# Mutational analysis of a minibinder against a DUF3617 family protein

The target was a DUF3617 family protein from Alphaproteobacteria.

Target sequence: MLFTLTVLAAAGLSPPNEPLAGQLRAAIWSDLQLNTLIGNGNLLGSLWYNAGQVDAKAPDLHILDMACSNNREGHRCSFTLLRDGGPRMAFNEVAPDRLACKAQFVRREQSGEWIVKHRPPRGSGHTRTDMKCKAVSAS

Starting minibinder sequence: MKKKKYYYVGNVKGKTPEEAEIFLKNLRFTAEDVLEDDDSDEFSRETAKFILENFDLVKDKFREAVETGLPSGFVFVYAQ

In silico complex, binder last:
């Protein structure tokens, strides 16, 4: 088992190989960008992502600690979103710099690319992301 | 009131008024979904409750921010 897997082995998670990891990271970035544009359900991820886009001193944004399990739909993964630098607060409110996230990834039917799973829209709205994030207590 | 609590409701950067209306519709649905989902975190649940209880105010502030153009693009809303 790989170095980070032993911590996650009880959940059946393992780090994806680099070609897959790159595709899944691209799917995560696309989902965060889409959420910023249309509001697809990840409010905390939207705050994290936008706080990293503020000003000319943009901080480094990272996706870390990805670990996945396979299922019939594709990959179910956990990962960490980290903002290195940038504001810890926005308009006198704490802007979290570290999120623990989970998401289901599926293949888009037309292109075969990996995307974050979206749930059917509620009413006449847009589809909603399966990505869920929680703020991690920072130092 | 000693301290006002501001709630993050979205970003207006790069949005047209039409895109802002799409975002606001989805924001209401998102807030409903957060409250129906047992796995939602406390930050998201608190924000969702505020959005639903104050949706007219949230819409007004978001639309104003689109028209005025906020430097950061961030929209925070508070209730008195």
């Amino acid at each position: 088992m790989l170095f980070t897997l032993t911590v996650l082995a009880a959940a059946g998670l393992s780090p994806p190989n680099e070609p897959l990891a790159g595709q899944l990271r691209a799917a995560i970035w696309s989902d965060l960008q889409l959420n910023t544009l249309i509001g697809n359900g990840n409010l905390l991820g939207s705050l994290w992502y936008n706080a990293g886009q503020v000003d000319a001193k943009a901080p480094d944004l990272h996706i870390l600690d990805m670990a996945c399990s396979n299922n019939r739909e594709g990959h179910r993964c956990s990962f960490t979103l980290l903002r290195d630098g940038g504001p810890r607060m926005a308009f006198n409110e704490v802007a979290p710099d570290r999120l623990a996230c989970k998401a289901q990834f599926v293949r888009r039917e037309q292109s075969g690319e990996w995307i974050v799973k979206h749930r059917p829209p509620r009413g006449s709205g847009h589809t909603r992301t399966d990505m869920k994030c929680k703020a991690v207590s920072a130092s | 009131m000693k301290k006002k609590k501001y709630y993050y409701v979205g970003n207006v950067k790069g949005k047209t008024p039409e895109e802002a209306e799409i975002f606001l519709k989805n924001l209401r649905f998102t807030a409903e979904d957060v409250l129906e989902d047992d796995d939602s975190d406390e930050f998201s649940r608190e924000t969702a409750k505020f959005i639903l209880e104050n949706f007219d105010l949230v819409k007004d502030k978001f639309r104003e921010a689109v028209e005025t153009g906020l430097p950061s693009g961030f929209v925070f809303v508070y209730a008195q």

All structures and all gains or losses in binding were computational predictions, and none was checked by experiment.

## Round 1: L27V

L27V gave a poorer predicted binder than the starting design, which remained the incumbent. L27, in the binder's first helix, had only grazed target L43. The variant could not be placed reliably on the target, so its contacts offered no explanation. Valine's shorter reach and lower helix propensity were possible causes.

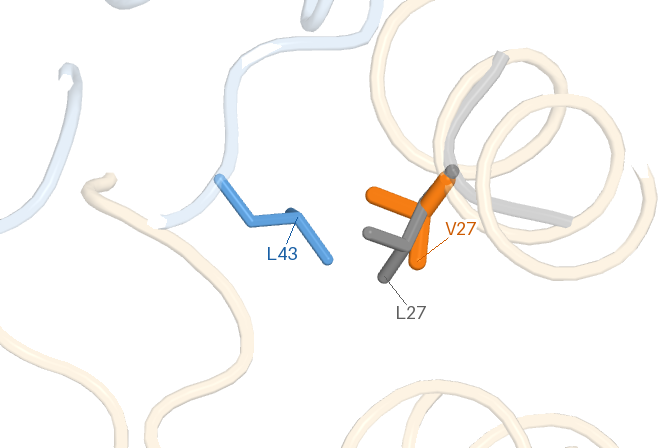
L27V beside target L43, overlaid on the incumbent's pose, with the old side chain in gray, the new one in orange and the target residue in blue. Each close-up shows one of several predicted models, with close polar atoms joined by dashes; the text follows the consensus of the predictions, so the two can differ.

## Round 2: K5G and T30E

The predicted effect of K5G with T30E was negative. Binder loop residue K5 had made marginal contact with target E93, while T30, in the first helix, had hydrogen-bonded to the backbone of target G39 and rested against G41 and L43. No dependable pose emerged for the variant. A longer, charged side chain may have fitted poorly so near the target backbone, but the two mutations were not separated.

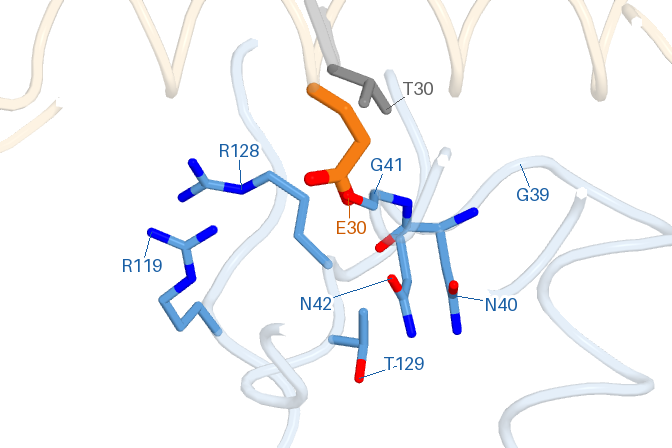
T30E overlaid on the incumbent's pose, near target G39, G41, R119 and R128.

## Round 3: Y8K and N26G

Together, Y8K and N26G produced a poorer predicted binder. Y8, on the binder's first strand, had hydrogen-bonded to target S46 and N50 and lain against L47. N26, in the first helix, had bonded to the backbone of target I38 and touched H126. The variant's position was uncertain, but losing either the aromatic ring or the amide could plausibly have loosened the interface.

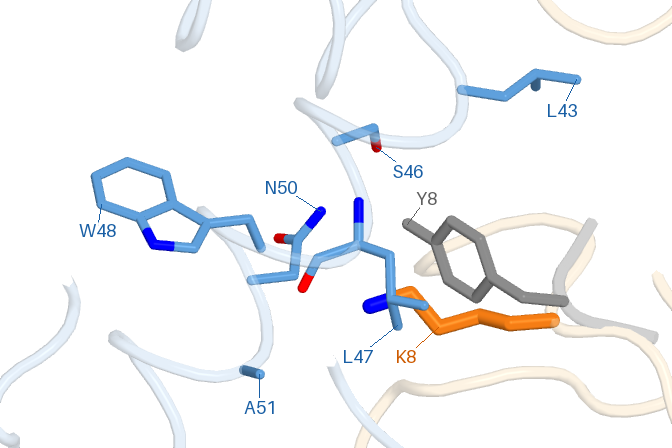
Y8K overlaid on the incumbent's pose, with target L43, S46, L47 and N50.

## Round 4: F74L

F74L made a far better predicted binder and became the incumbent. On the binder's second strand, F74 had contacted target N50, A51, V54 and A90, whereas leucine retained only N50. Elsewhere, binder F29 gained contact with target G123. The reduced contact at position 74 did not itself explain the gain, although a smaller, more flexible side chain may have let the binder seat more comfortably.

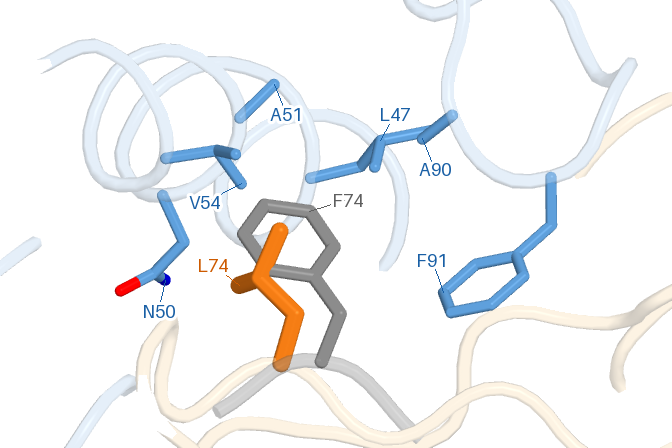
F74L among target N50, A51, V54 and A90.

## Round 5: E19I and T30N

E19I with T30N had a positive predicted effect, and both first-helix mutations were carried forward with F74L. Isoleucine packed against target L37, which glutamate had only brushed, giving that leucine a nonpolar partner. N30 kept contact with target G41 but traded threonine's hydrogen bonds to the G39 and G41 backbone for bonds to H126 and the T127 backbone.

Binder K25 and N26 gained bonds to the backbone of target S124 and G39, respectively, while some other bonds lapsed. Either mutation, or both, could have supplied the benefit.

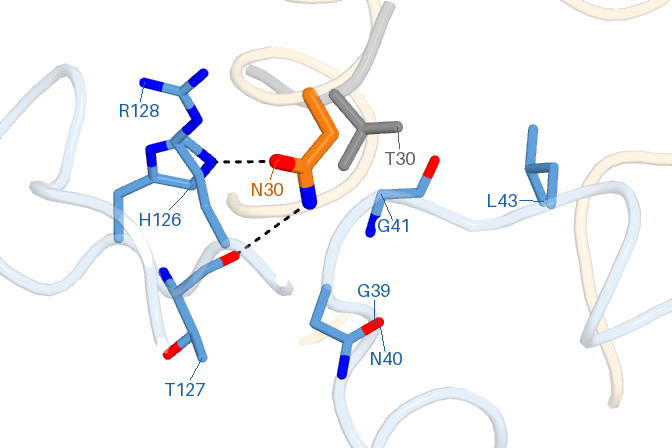
T30N with target G39, G41, H126 and T127.

## Round 6: Y6S and K15M

The variant carrying Y6S and K15M was a far poorer predicted binder. Y6, on the first strand, had lain against target F91 and made a backbone hydrogen bond with E93; serine scarcely reached either. Binder loop residue K15 had bonded to the backbone of target T36 and L37, but methionine, lacking a side-chain donor, only skimmed them. Both losses were credible causes.

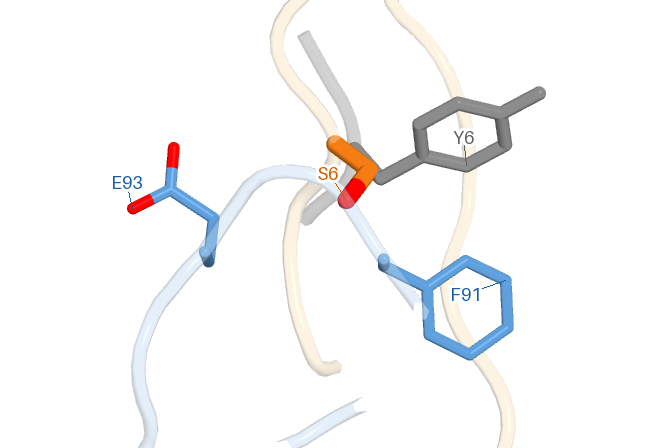
Y6S beside target F91 and E93.

## Round 7: D41Q

For D41Q, the predicted effect was negative. This binder loop aspartate had sat at the fringe of target L44, C133 and K134. Glutamine packed against K134, while binder D33 lost its packing against target R122. Removing a negative charge near a target lysine may have cost more than the closer contact returned.

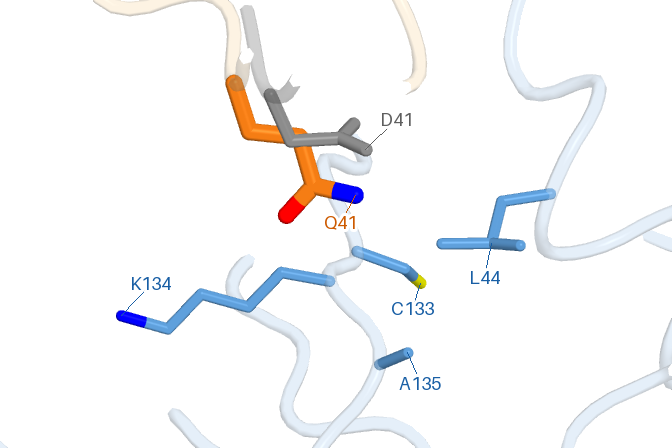
D41Q near target L44, C133 and K134.

## Round 8: F23W and D41P

Combining F23W with D41P yielded a much poorer predicted binder. In the first helix, tryptophan kept phenylalanine's contacts with target I38 and G39 and extended to T36 and L43. Binder P41 met target K134 more closely than aspartate had, but binder N30 lost its bond to the target T127 backbone. The bulky indole may have disturbed the helix's fit, or proline may have hurt by stiffening the loop and removing its charge.

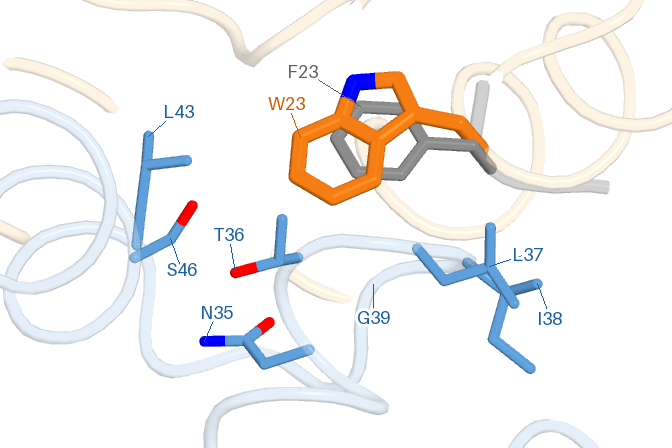
F23W with target T36, I38, G39 and L43.

## Round 9: F29Y and F76A

F29Y and F76A together had a negative predicted effect. In the first helix, residue 29 moved from target R122 and H126 to G123. On the second strand, alanine kept contact with target F91 but lost A90, and the backbone bond between binder Y6 and target E93 disappeared. Removing the F76 ring may have left the strands less well supported, although its effect was not isolated.

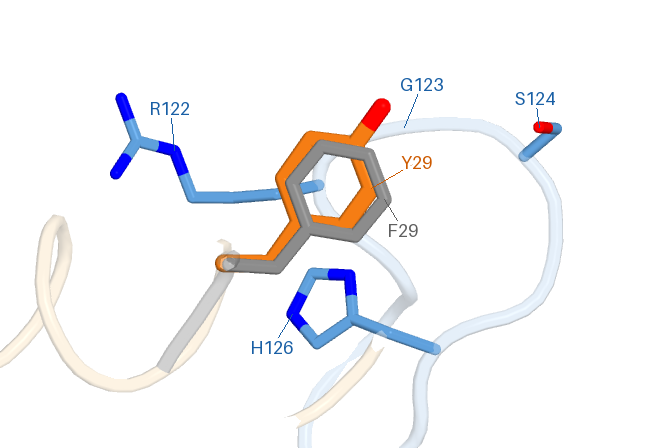
F29Y beside target R122, G123 and H126.

## Round 10: K5R and F55W

K5R with F55W left predicted binding essentially unchanged, and the incumbent was kept. Arginine preserved the salt bridge that K5 made to target E93 in the incumbent, though not the packing. Position 55, in the binder's second helix, had no persistent target contact with either ring. The result was consistent with a conserved charge and a change outside the interface.

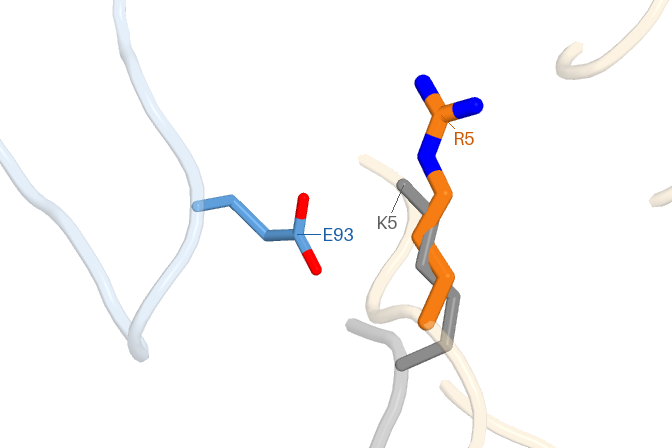
K5R beside target E93.

## Round 11: K15M and F43Y

The predicted effect of K15M plus F43Y was strongly negative. Methionine touched target L37 but again lost lysine's bonds to the T36 and L37 backbone. In the second helix, tyrosine kept contact with target L44 and lost L47, perhaps because its hydroxyl suited these leucines poorly. Binder N30 also lost its bond to target H126. Both K15M variants had now fallen sharply, which implicated the lysine without isolating it.

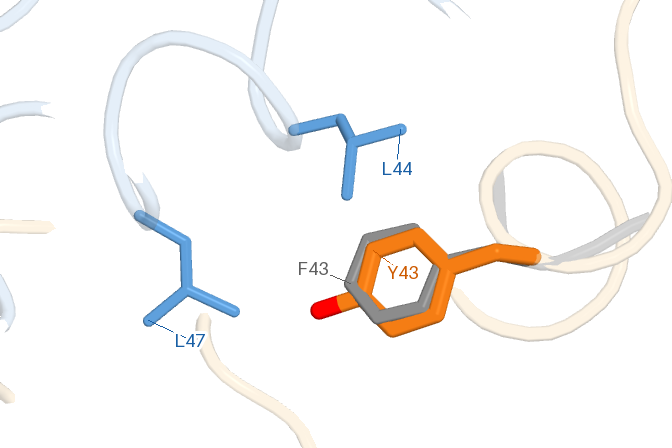
F43Y with target L44 and L47.

## Round 12: K5R and Y8L

A poorer predicted binder resulted from K5R with Y8L. Arginine maintained both the packing and the salt bridge with target E93. Y8 had contacted target L43, S46 and L47, whereas leucine lay against L47, N50 and A51 and could not replace the hydrogen bond to S46. Since K5R had appeared tolerable in round 10, the loss of tyrosine was the likelier cause.

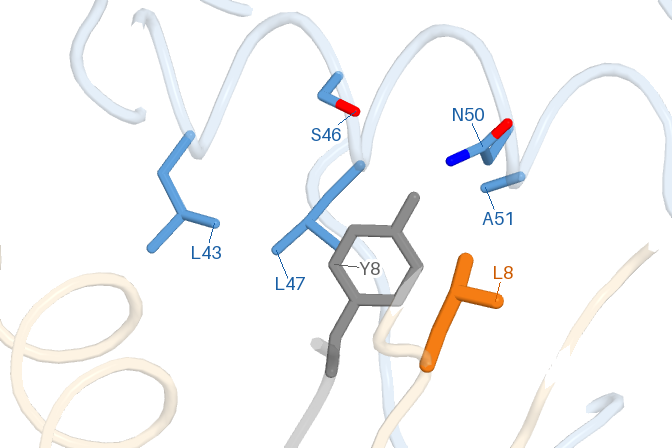
Y8L among target L43, S46, L47, N50 and A51.

## Round 13: F23Y and F29Y

F23Y with F29Y gave a better predicted binder, which became the incumbent. Both first-helix rings kept their partners: target I38 and G39 for position 23, and target R122 and H126 for position 29. Binder D37 gained a salt bridge to target R119. Neither new hydroxyl formed an evident bond to the target, so the local contacts did not explain the gain. The contrast with round 9 suggested that F76A had been the liability there, or that the effect of F29Y depended on its partner.

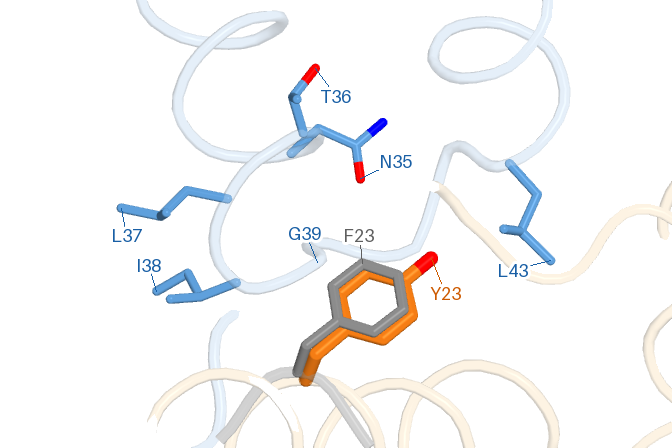
F23Y near target T36, I38 and G39.

## Round 14: Y8W and I19F

Introducing Y8W and I19F had a large negative predicted effect. Tryptophan contacted target S46, L47 and N50 but gave up L43 and the hydrogen bond to S46. Phenylalanine lost isoleucine's hold on target L37. The binder shifted, and its K25 and L27 lost their respective interactions with target S124 and L43. One or both larger side chains may have been too bulky for the earlier arrangement.

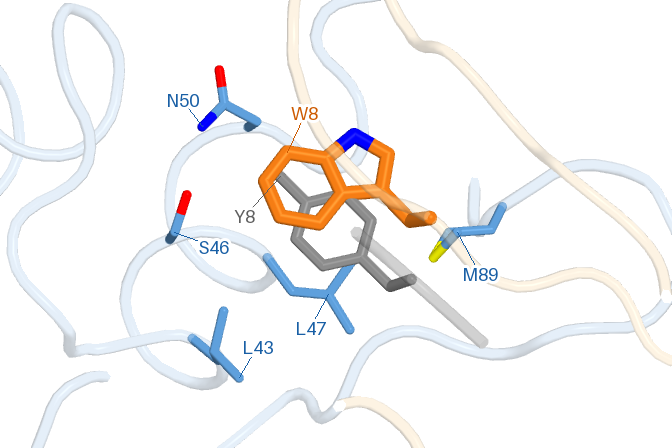
Y8W with target L43, S46, L47 and N50.

## Round 15: G10A and N26Q

With G10A and N26Q, the design was a far poorer predicted binder. On the first strand, G10 had lightly touched target L43, while alanine met L37 in a shifted pose. Glutamine contacted target G125 and lost asparagine's bonds to the I38 and G39 backbone. Binder V9 and N11 formed new backbone pairings with the target, but the binder's K15 bond to target T36 and I19 contact with target L37 were lost. Either the added methyl or the longer amide could have driven the rearrangement.

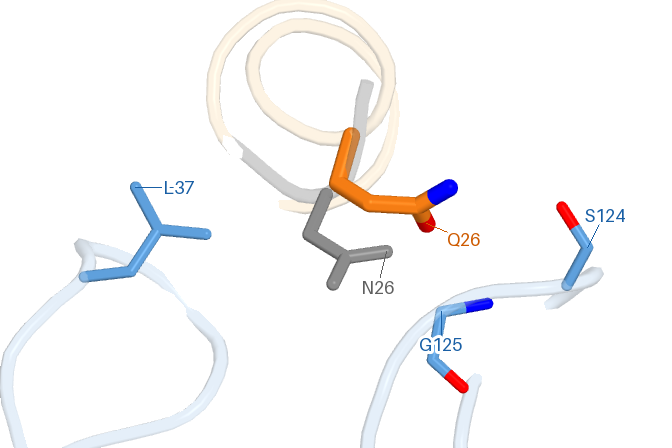
N26Q near target L37, S124 and G125, with the incumbent overlaid on the variant's pose.

## Round 16: K5R and K25E

Pairing K5R with K25E had a negative predicted effect. Neither new residue held a lasting contact, so the salt bridge to target E93 and the bond from first-helix K25 to the target S124 backbone were both lost. Glutamate cannot donate that bond, which, together with round 10, pointed tentatively to K25E.

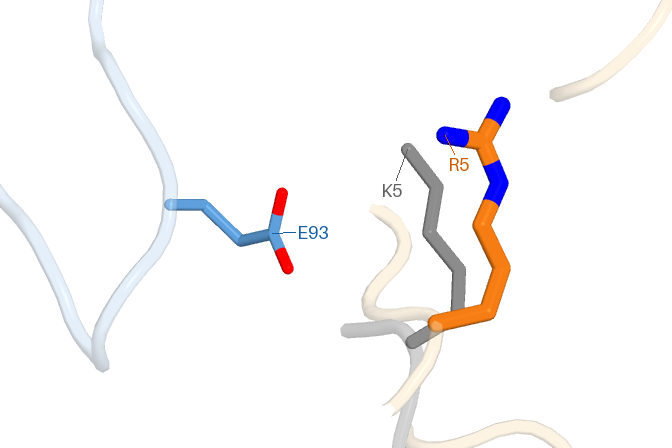
K5R and target E93.

## Final design

The best design was the round 13 incumbent, carrying E19I, F23Y, F29Y, T30N and F74L. It was a far better predicted binder than the starting design, and its interface was modelled with confidence.

Final sequence: MKKKKYYYVGNVKGKTPEIAEIYLKNLRYNAEDVLEDDDSDEFSRETAKFILENFDLVKDKFREAVETGLPSGLVFVYAQ

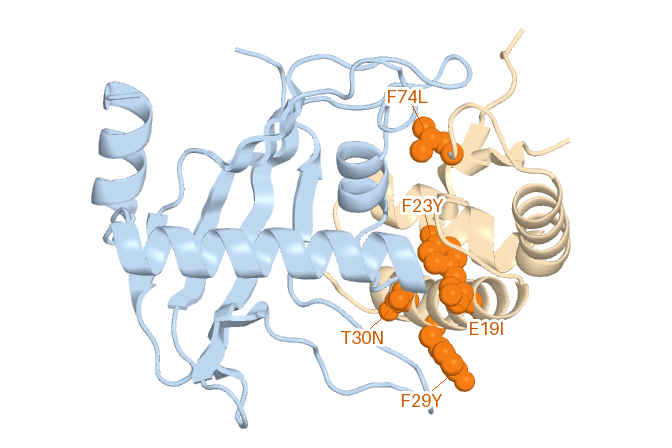
The final complex, with the target in pale blue, the binder in pale orange and side chains that differ from the start as orange spheres.

## What the predictions favored

The predictions favored binder hydrogen-bond donors facing exposed target backbone: K15 at T36 and L37, N26 at I38 and G39, K25 at S124, and N30 at T127. Alongside them, binder I19 covered target L37, Y23 lay against target I38 and G39, and Y29 against target R122 and H126. Support for these choices came from paired mutations.

On the binder's strands, leucine in place of phenylalanine at position 74, facing target N50 and A51, was the only gain traced to a single mutation. The favored designs also kept Y8 against target L43, S46 and L47, the rings of Y6 and F76 against target F91, and helical L27 and F43 against target L43 and L44. Acidic binder residues D33, E36, D37, D39 and D41 complemented the basic target patch of R119, R122, R128, K132 and K134, although only D41 was varied.

The predictions argued against valine at binder position 27 and glutamine at 41. With less certainty about individual causes, they also disfavored removing or lengthening the donors, shrinking the rings at 6 and 76, replacing Y8, and adding bulk as in G10A, I19F, F23W or F43Y. Wider contact alone was an unreliable guide to better predicted binding.